Mutations in a minibinder against an HPF/RaiA family protein

The target was an HPF/RaiA family ribosome-associated protein from Lapillicoccus sp., or possibly one domain of it.

Target sequence: MNVRVHTDHTIEGHDAMTARVASEVESVLAPHERRLTVVEVHLSDESSGQHSGSDQRCLIEAVLSGQEPAIASHDAGSLDDAVSGAAHKLERVLQSRLGQRGNHRAHSRG

Starting binder sequence: NPPRRLPLTPEVLERVRRRLERKIGREVTEEEVRRAYRRMFAGPQEGQVFDEMDFFMYAFGRLVYGNQ

Folding the sequences together gives this model.
């Protein structure tokens, strides 16, 4: 799968952060890799309330072959947590779509 | 029951459009914003509720990286 990481401004350690984010997203979505053509990751720190504990946000779009895109977002107190939360939400969306279509063979991992 | 969606009111449309213009540095039309909205909400939301910030982030990515 092709993971693209996008930010709306310069973030400290941009290249290392981009590689780390892409790796985390690839790891979480690996079970669905063959269904995905592109994964777009958008990162922002435009949340205004530090006392809310959610001053980072990640939104991920997974482009699927022959289906509507799947989208998820998550707010967290750190960029890594926002990315992980959004990726896991997205993975659950992708799993739910397989179960609803009845094409899932009830595979176990292994 | 379908999940709630962010209504694209005239106020939301203009607020997101202006924010996109400021961040991108070019004029952004209402049609561009409406197209992004339709794409974001075309599929099932799977119980998720997206807010105005989610929509802004999605639209920003479409307009900036979708044209690269």
């Amino acid at each position: 799968m092709n993971v693209r990481v996008h930010t709306d401004h310069t973030i400290e350690g941009h290249d290392a952060m981009t590689a780390r984010v892409a790796s985390e997203v690839e790891s979480v979505l690996a079970p669905h890799e063959r269904r995905l053509t592109v994964v777009e990751v958008h990162l922002s720190d435009e949340s205004s309330g530090q006392h809310s504990g959610s001053d980072q946000r990640c939104l991920i779009e997974a482009v699927l072959s022959g289906q509507e895109p799947a989208i998820a977002s998550h707010d967290a107190g750190s960029l890594d947590d926002a990315v992980s939360g959004a990726a896991h939400k997205l993975e659950r969306v992708l799993q739910s779509r397989l179960g609803q279509r009845g094409n899932h063979r009830a595979h176990s991992r292994g | 029951n379908p999940p709630r969606r962010l209504p694209l009111t005239p106020e939301v449309l203009e607020r997101v459009r202006r924010r996109l213009e400021r961040k991108i540095g070019r004029e952004v039309t209402e049609e561009e914003v409406r197209r992004a909205y339709r794409r974001m909400f075309a599929g099932p939301q799977e119980g998720q509720v997206f807010d105005e910030m989610d929509f802004f982030m999605y639209a920003f990515g479409r307009l900036v990286y979708g044209n690269q």

All structures and outcomes described here were predicted by a structural model and, although plausible, have not been verified by experiment.

Round 1. With p.Lys23Arg + p.Arg39Phe + p.Met40Ala + p.Glu46Gln, the binder was much less likely to bind than the starting design, by the model. No reliable placement was found. Originally, binder Lys23 formed salt bridges with target Asp8 and Glu46, binder Arg39 with target Glu61, and binder Glu46 with target Arg97, while binder Met40 lay against target Ile71. Removing charges and hydrophobic surface together probably cost too much, and the starting design was retained.

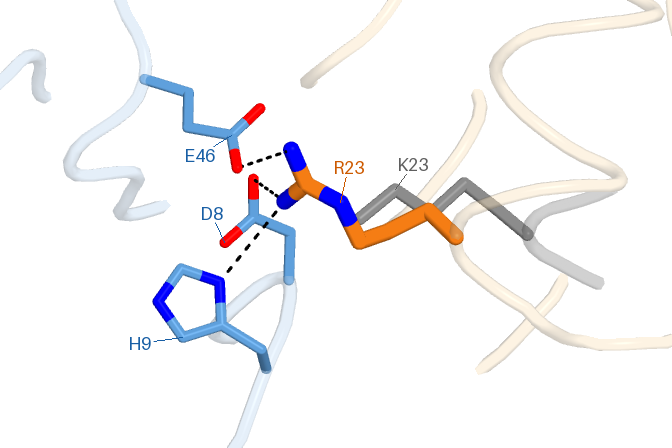
Close-up of p.Lys23Arg near target Asp8, His9 and Glu46, with the old side chain in gray, the new one in orange and target residues in blue. Each close-up shows one of several predicted models, with close polar atoms joined by dashes; the text goes by what most predictions agree on, which may be fewer bonds.

Round 2. The loop mutation p.Gln45Asn made binding more likely in the model. Binder Gln45 had no persistent contact, whereas Asn45 rested on target Ile71 and hydrogen-bonded to its backbone. The shorter amide may have been better placed to meet this strand. Binder Arg39, Ala42 and Pro44 also gained contacts with target Pro69, Glu68 and Arg97, respectively, although binder Tyr65 lost its hydrogen bond to the target Thr7 backbone. This became the best design so far.

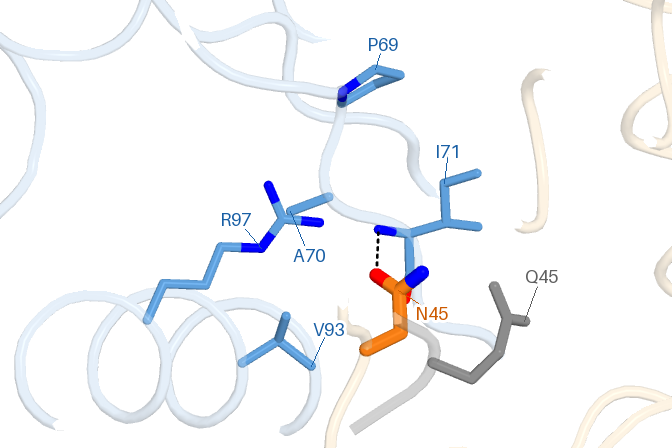
Close-up of p.Gln45Asn with target Pro69, Ala70, Ile71, Val93 and Arg97.

Round 3. The model rated p.Ala42Leu + p.Glu46Ser + p.Asp54Glu + p.Tyr58Phe far less likely to bind, and could not position the variant with confidence. Binder Ala42 had touched target Glu68, and binder Glu46 had hydrogen-bonded to target Ser96. In helix 3, binder Asp54 had paired with target Arg57 and Ser73, and binder Tyr58 had hydrogen-bonded to target Glu61. Lengthening the acid or removing the hydroxyl could have upset these polar pairings, but neither was tested alone. The set was discarded.

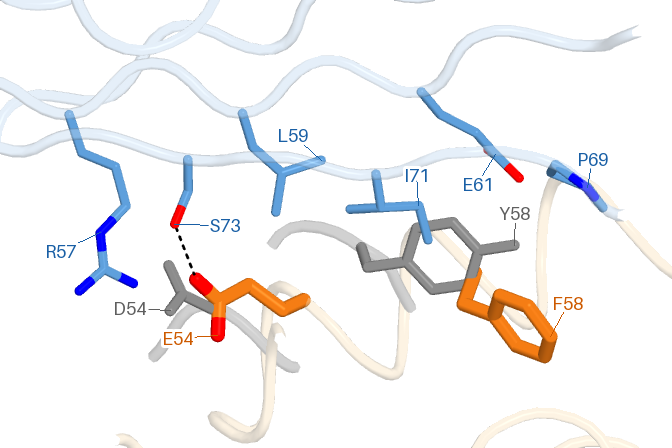
Close-up of p.Asp54Glu + p.Tyr58Phe with target Arg57, Leu59, Glu61, Ile71 and Ser73.

Round 4. After p.Lys23Met + p.Phe50Trp, predicted binding was much less likely than for the best design so far. Again, no dependable arrangement emerged. Methionine could not reproduce the salt bridge from binder Lys23, in helix 1, to target Asp8. Tryptophan may also have been too large where binder Phe50 had fitted against target Ile71 and Ala72. Neither mutation was kept.

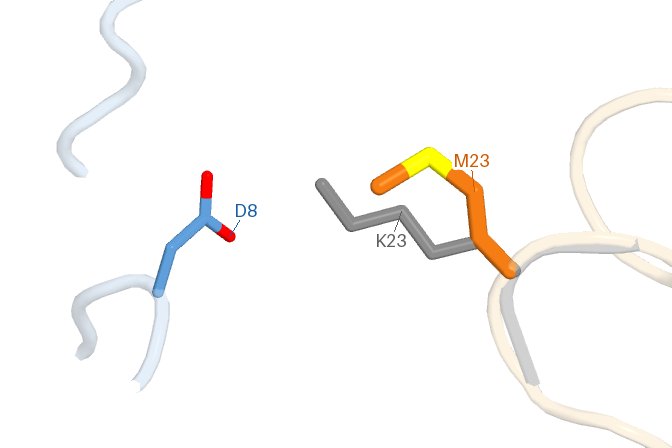
Close-up of p.Lys23Met near target Asp8, with the variant superimposed on the earlier design's pose.

Round 5. A variant carrying p.Gly43Asp + p.Tyr65Ile was less likely to bind, by the model. Binder Gly43 had only grazed the target. Asp43 formed a salt bridge with target Arg97 but also approached the like-charged target Glu68, and the neighbouring binder Pro44 lost its backbone hydrogen bond to Arg97. Binder Ile65 lay against target His6, as the tyrosine had. Repulsion and a disturbed loop may have outweighed the new bridge, and the pair was dropped.

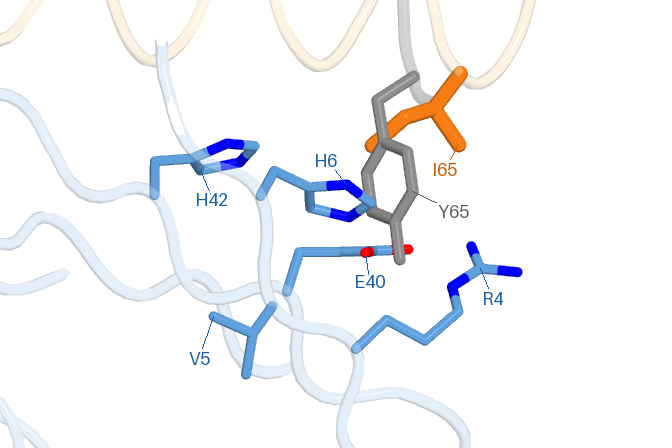
Close-up of p.Tyr65Ile with target Arg4, Val5, His6, Glu40 and His42.

Round 6. The combination p.Glu21Thr + p.Glu46Pro + p.Gln48Val + p.Phe60Tyr raised the modelled likelihood of binding. Binder Pro46 sat against target Val93, replacing the glutamate's hydrogen bond to target Ser96. Binder Val48 kept the glutamine's contact with target Ala72 but not those with Lys89 and Val93. Binder positions 21 and 60 had no lasting contacts before or after, and binder Asp54 lost touch with target Leu59. Proline and valine may have stiffened the loop while presenting compact nonpolar surfaces, although no mutation could be credited individually. All were carried forward.

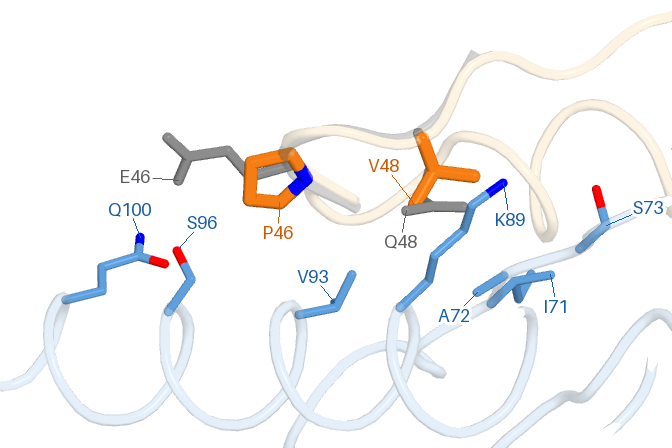
Close-up of p.Gln48Val + p.Glu46Pro with target Ile71, Ala72, Lys89, Val93 and Ser96.

Round 7. Introducing p.Tyr58Leu + p.Gln68Asn left the binder far less likely to bind, according to the model. Binder Leu58 still met target Leu59 and Glu61 but lacked the tyrosine's contact with Ile71 and its hydrogen bond to Glu61. Binder Met40 and Phe50 lost contacts with target Ile71 and Ala72, respectively, although binder Asp54 regained Leu59. The binder's terminal residue 68 hardly reached the target in either form, so the missing tyrosine was the likelier cause. The variant was set aside.

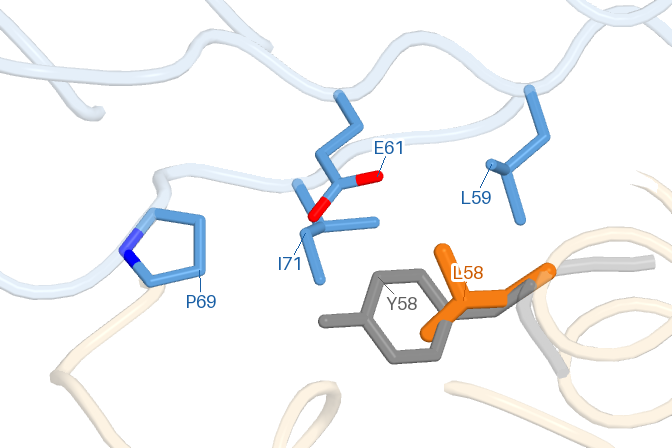
Close-up of p.Tyr58Leu with target Leu59, Glu61, Pro69 and Ile71.

Round 8. With p.Val49Glu, the model found binding about as likely as before. Neither side chain at this binder loop position engaged the target consistently, which probably explained why an added charge mattered so little. Val49 was retained.

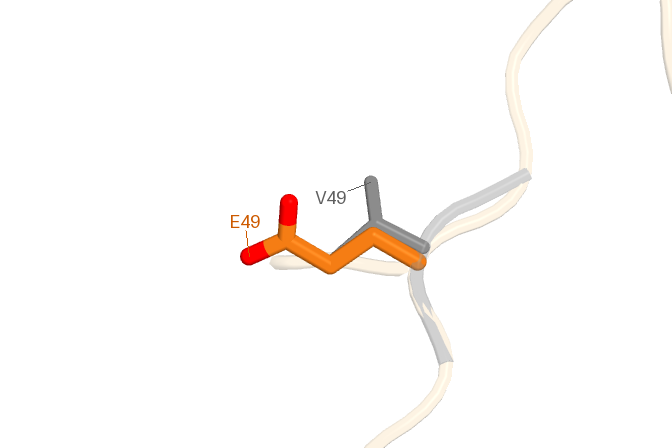
Close-up of p.Val49Glu, with no target residue near enough to be drawn.

Round 9. The pair p.Pro3Asp + p.Gly43Ala was more likely to bind, by the model. Binder Ala43 settled against target Glu68, which glycine had only brushed, and binder Asn45 gained a hydrogen bond to target Arg97. A methyl group plausibly added contact and restrained the loop without the repulsion suspected for aspartate in round 5. Binder residue 3 made no regular contact in either form, though an indirect contribution remained possible. Both mutations entered the best design so far.

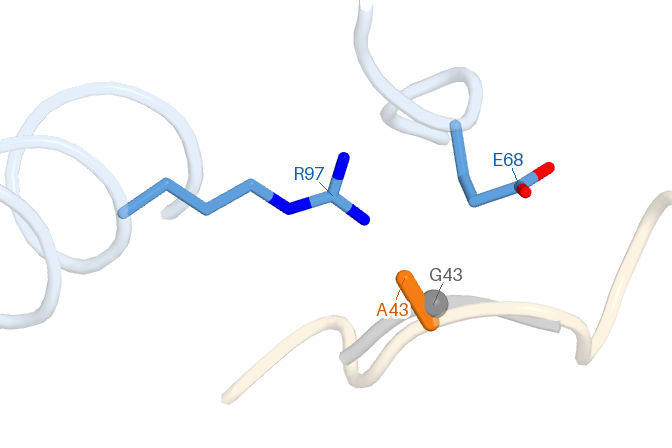
Close-up of p.Gly43Ala with target Glu68 and Arg97.

Round 10. Binding became much less likely in the model with p.Ala42Ser + p.Pro46Gly. Binder Ser42 did not keep the alanine's contact with target Glu68, nor binder Gly46 the proline's contact with target Val93. Binder Asn45 also lost its hydrogen bond to target Arg97, and binder Val48 parted from target Ala72. These wider losses suggested a loop that had become too flexible, and the pair was rejected.

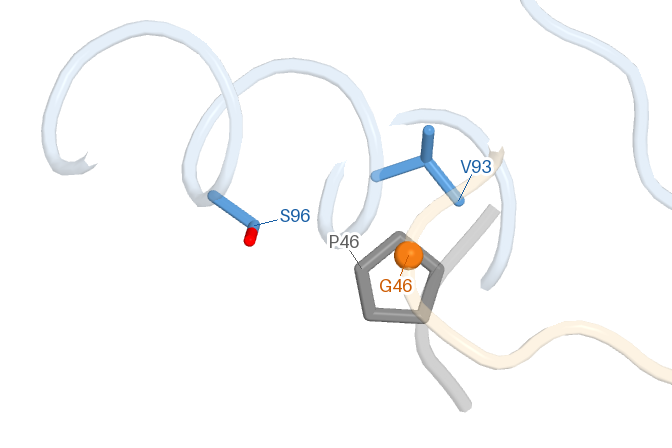
Close-up of p.Pro46Gly with target Val93 and Ser96.

Round 11. For p.Pro44Val + p.Asn45Leu + p.Val48Ala + p.Tyr58Lys, the model judged binding far less likely. It produced no trustworthy complex. Leucine could not make the side-chain hydrogen bonds available to binder Asn45, valine removed the ring constraint of binder Pro44, and alanine offered target Ala72 less surface. At binder position 58, lysine might in principle have paired with target Glu61, but it lacked the ring that had covered Leu59 and Ile71. The effects could not be separated, and none of the mutations was kept.

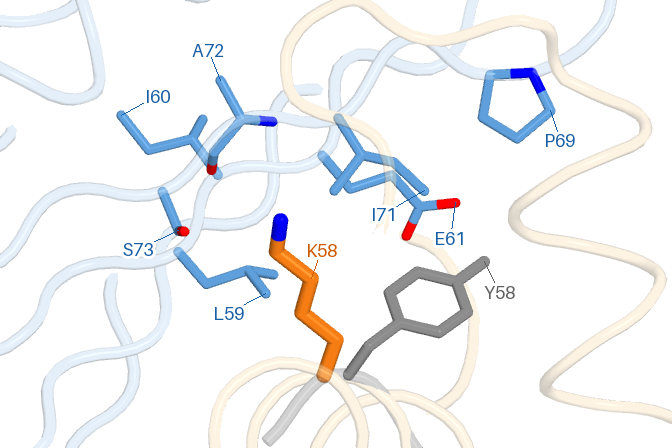
Close-up of p.Tyr58Lys near target Leu59, Glu61 and Ile71, with the variant superimposed on the earlier design's pose.

Round 12. By the model, p.Asn45Gln + p.Pro46Glu + p.Val48Gln + p.Phe55Leu was less likely to bind than the best design so far. Yet binder Gln45 hydrogen-bonded to target Arg97 and the backbone of Pro69 and Ile71, binder Glu46 to target Ser96, and binder Gln48 to the backbone of target Ile71 and Ser73. Binder residue 55 remained without a stable contact. The contacts did not explain the decline, although ordering long polar side chains and stripping them of water can offset new hydrogen bonds. The set was not adopted.

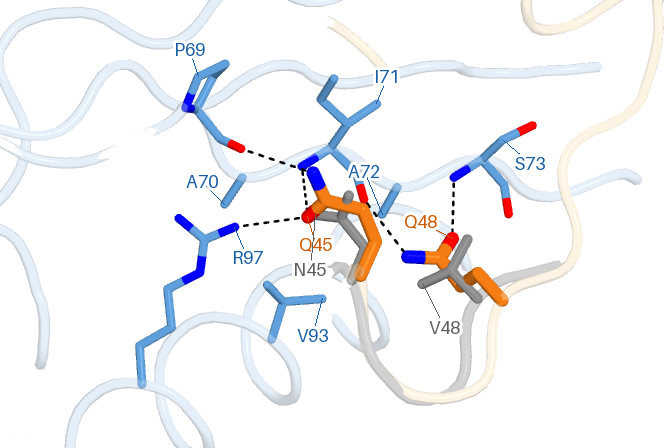
Close-up of p.Asn45Gln + p.Val48Gln with target Pro69, Ile71, Ala72, Ser73 and Arg97.

Round 13. The mutations p.Arg19Tyr + p.Phe50Gly made predicted binding much less likely. Binder residue 19 had no sustained contact either way, but Gly50 gave up the phenylalanine's packing against target Ile71 and Ala72. The interface rearranged: binder Gly47 formed a backbone hydrogen bond with target Ser73 and binder Val48 reached target Ile71, while binder Ala42, Asn45 and Met57 lost target Glu68, Val93 and His42, respectively. The new contacts apparently could not replace the ring, and the pair was discarded.

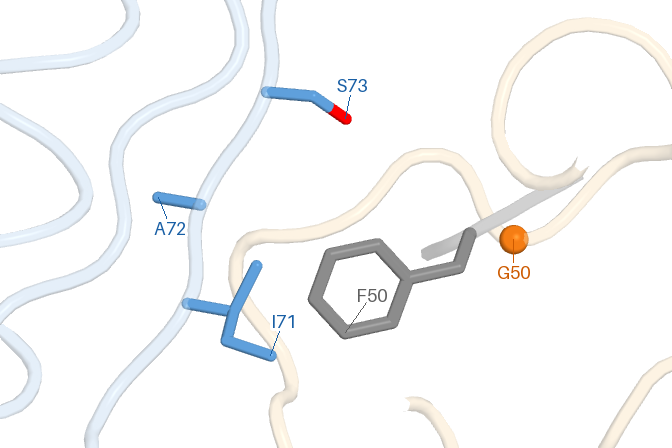
Close-up of p.Phe50Gly with target Ile71, Ala72 and Ser73.

Round 14. The model considered p.Arg19His + p.Val48Phe far less likely to bind. Binder residue 19 again stayed out of the interface. Binder Phe48 leaned on target Lys89 and Val93 instead of Ala72, and binder Asn45 lost both its hydrogen bond to the target Ile71 backbone and its packing against Ile71 and Val93. The bulky ring seemed to have displaced Asn45 from the strand. Neither mutation was carried forward.

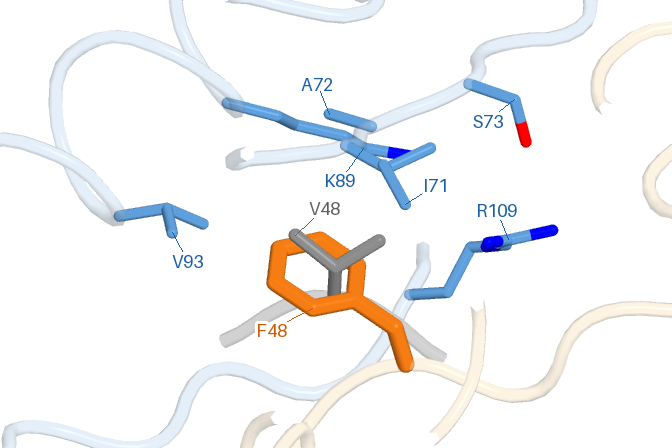
Close-up of p.Val48Phe with target Ile71, Ala72, Lys89 and Val93.

Round 15. With p.Tyr58Asn + p.Arg62Gln, the modelled likelihood of binding fell steeply. The binder could not be placed reliably. Asparagine was probably too short and polar to span target Leu59, Glu61 and Ile71 as binder Tyr58 had. Binder Arg62 had only skimmed target Glu61, but losing its charge could also have weakened a longer-range attraction. The best design so far was unchanged.

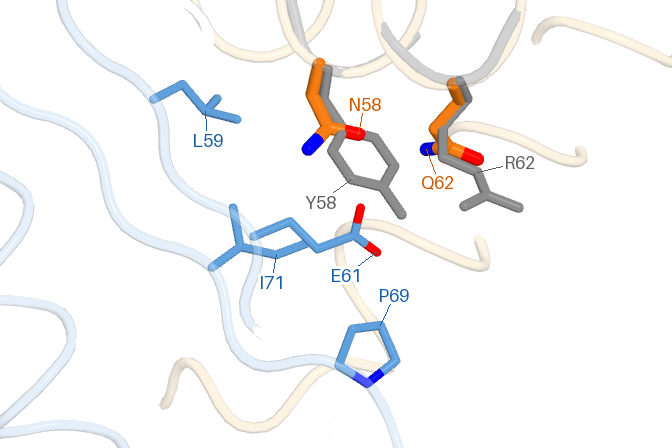
Close-up of p.Tyr58Asn + p.Arg62Gln near target Leu59, Glu61, Pro69 and Ile71, with the variant superimposed on the earlier design's pose.

Round 16. On its own, p.Asn45Gln left the binder less likely to bind, by the model. Binder Gln45 kept the hydrogen bond to the target Ile71 backbone but not that to Arg97. Binder Pro44, Pro46 and Val48 lost their contacts with target Arg97, Val93 and Ala72, respectively. In keeping with round 2, the extra methylene appeared to prevent the loop from seating as closely. Asn45 was retained.

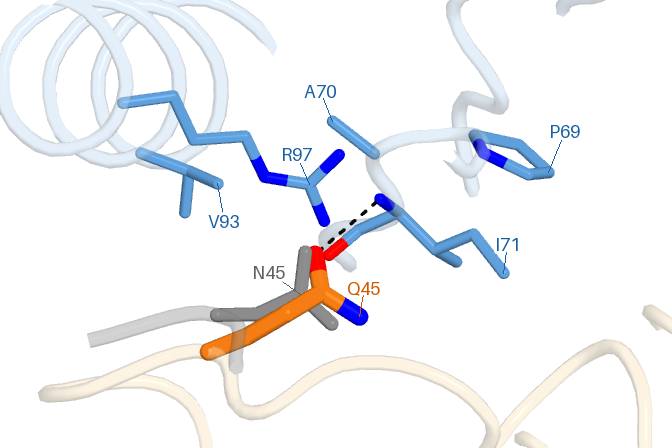
Close-up of p.Asn45Gln with target Pro69, Ala70, Ile71, Val93 and Arg97.

Round 17. The mutation p.Met53Ile left binding neither clearly more nor less likely in the model. In helix 3, binder Ile53 lay against target Arg57 as methionine had, and also touched target Ser48. Either nonpolar side chain seemed adequate here, and Met53 was kept.

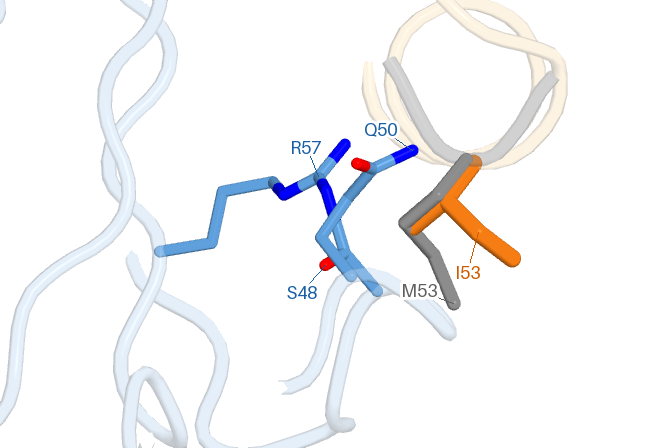
Close-up of p.Met53Ile with target Ser48, Gln50 and Arg57.

The best design overall came from round 9 and carried p.Pro3Asp + p.Glu21Thr + p.Gly43Ala + p.Gln45Asn + p.Glu46Pro + p.Gln48Val + p.Phe60Tyr. By the model, it was far more likely to bind than the starting design, and its interface was predicted with confidence.

Final binder sequence: NPDRRLPLTPEVLERVRRRLTRKIGREVTEEEVRRAYRRMFAAPNPGVVFDEMDFFMYAYGRLVYGNQ

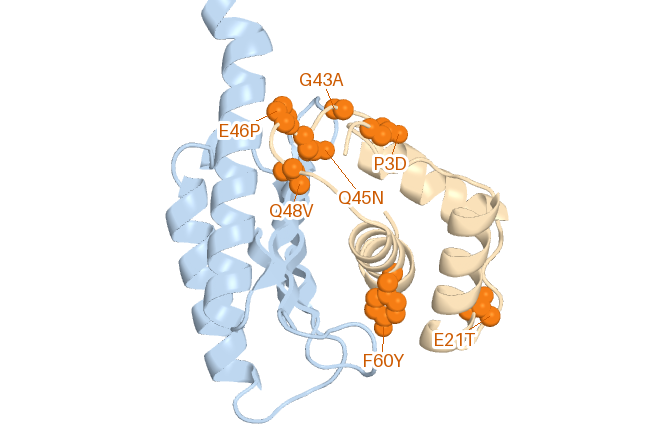
The whole final complex, with the target in pale blue, the binder in pale orange and the side chains that differ from the start as orange spheres.

Against this target, the predictions favored a compact, restrained binder loop. The clearest preference was for Asn45 over glutamine, with the asparagine hydrogen-bonding to the target Ile71 backbone and Arg97. Around it, the favored design placed alanines at 42 and 43 against target Glu68, the Pro44 backbone against Arg97, Pro46 on Val93, Val48 on Ala72 and Phe50 across Ile71 and Ala72.

On the target's sheet, the predictions favored binder Tyr58, with its ring over target Leu59 and Ile71 and a hydrogen bond to Glu61. Every variant replacing it fared far worse, although each also carried other mutations. Binder Met40, Met57 and Tyr65 supplied further packing, while binder Lys23 and Arg39 complemented target Asp8 and Glu61, and binder Asp51 and Asp54 complemented target Arg57. Binder positions 49 and 53 tolerated the substitutions tried.

The predictions argued against glutamine at binder position 45 and, on the evidence of combined mutations, against an acid at 43, glycine at 46 or 50, and larger aromatic groups at 48 or 50. They favored side chains that let the whole loop sit closely over those that merely added hydrogen bonds.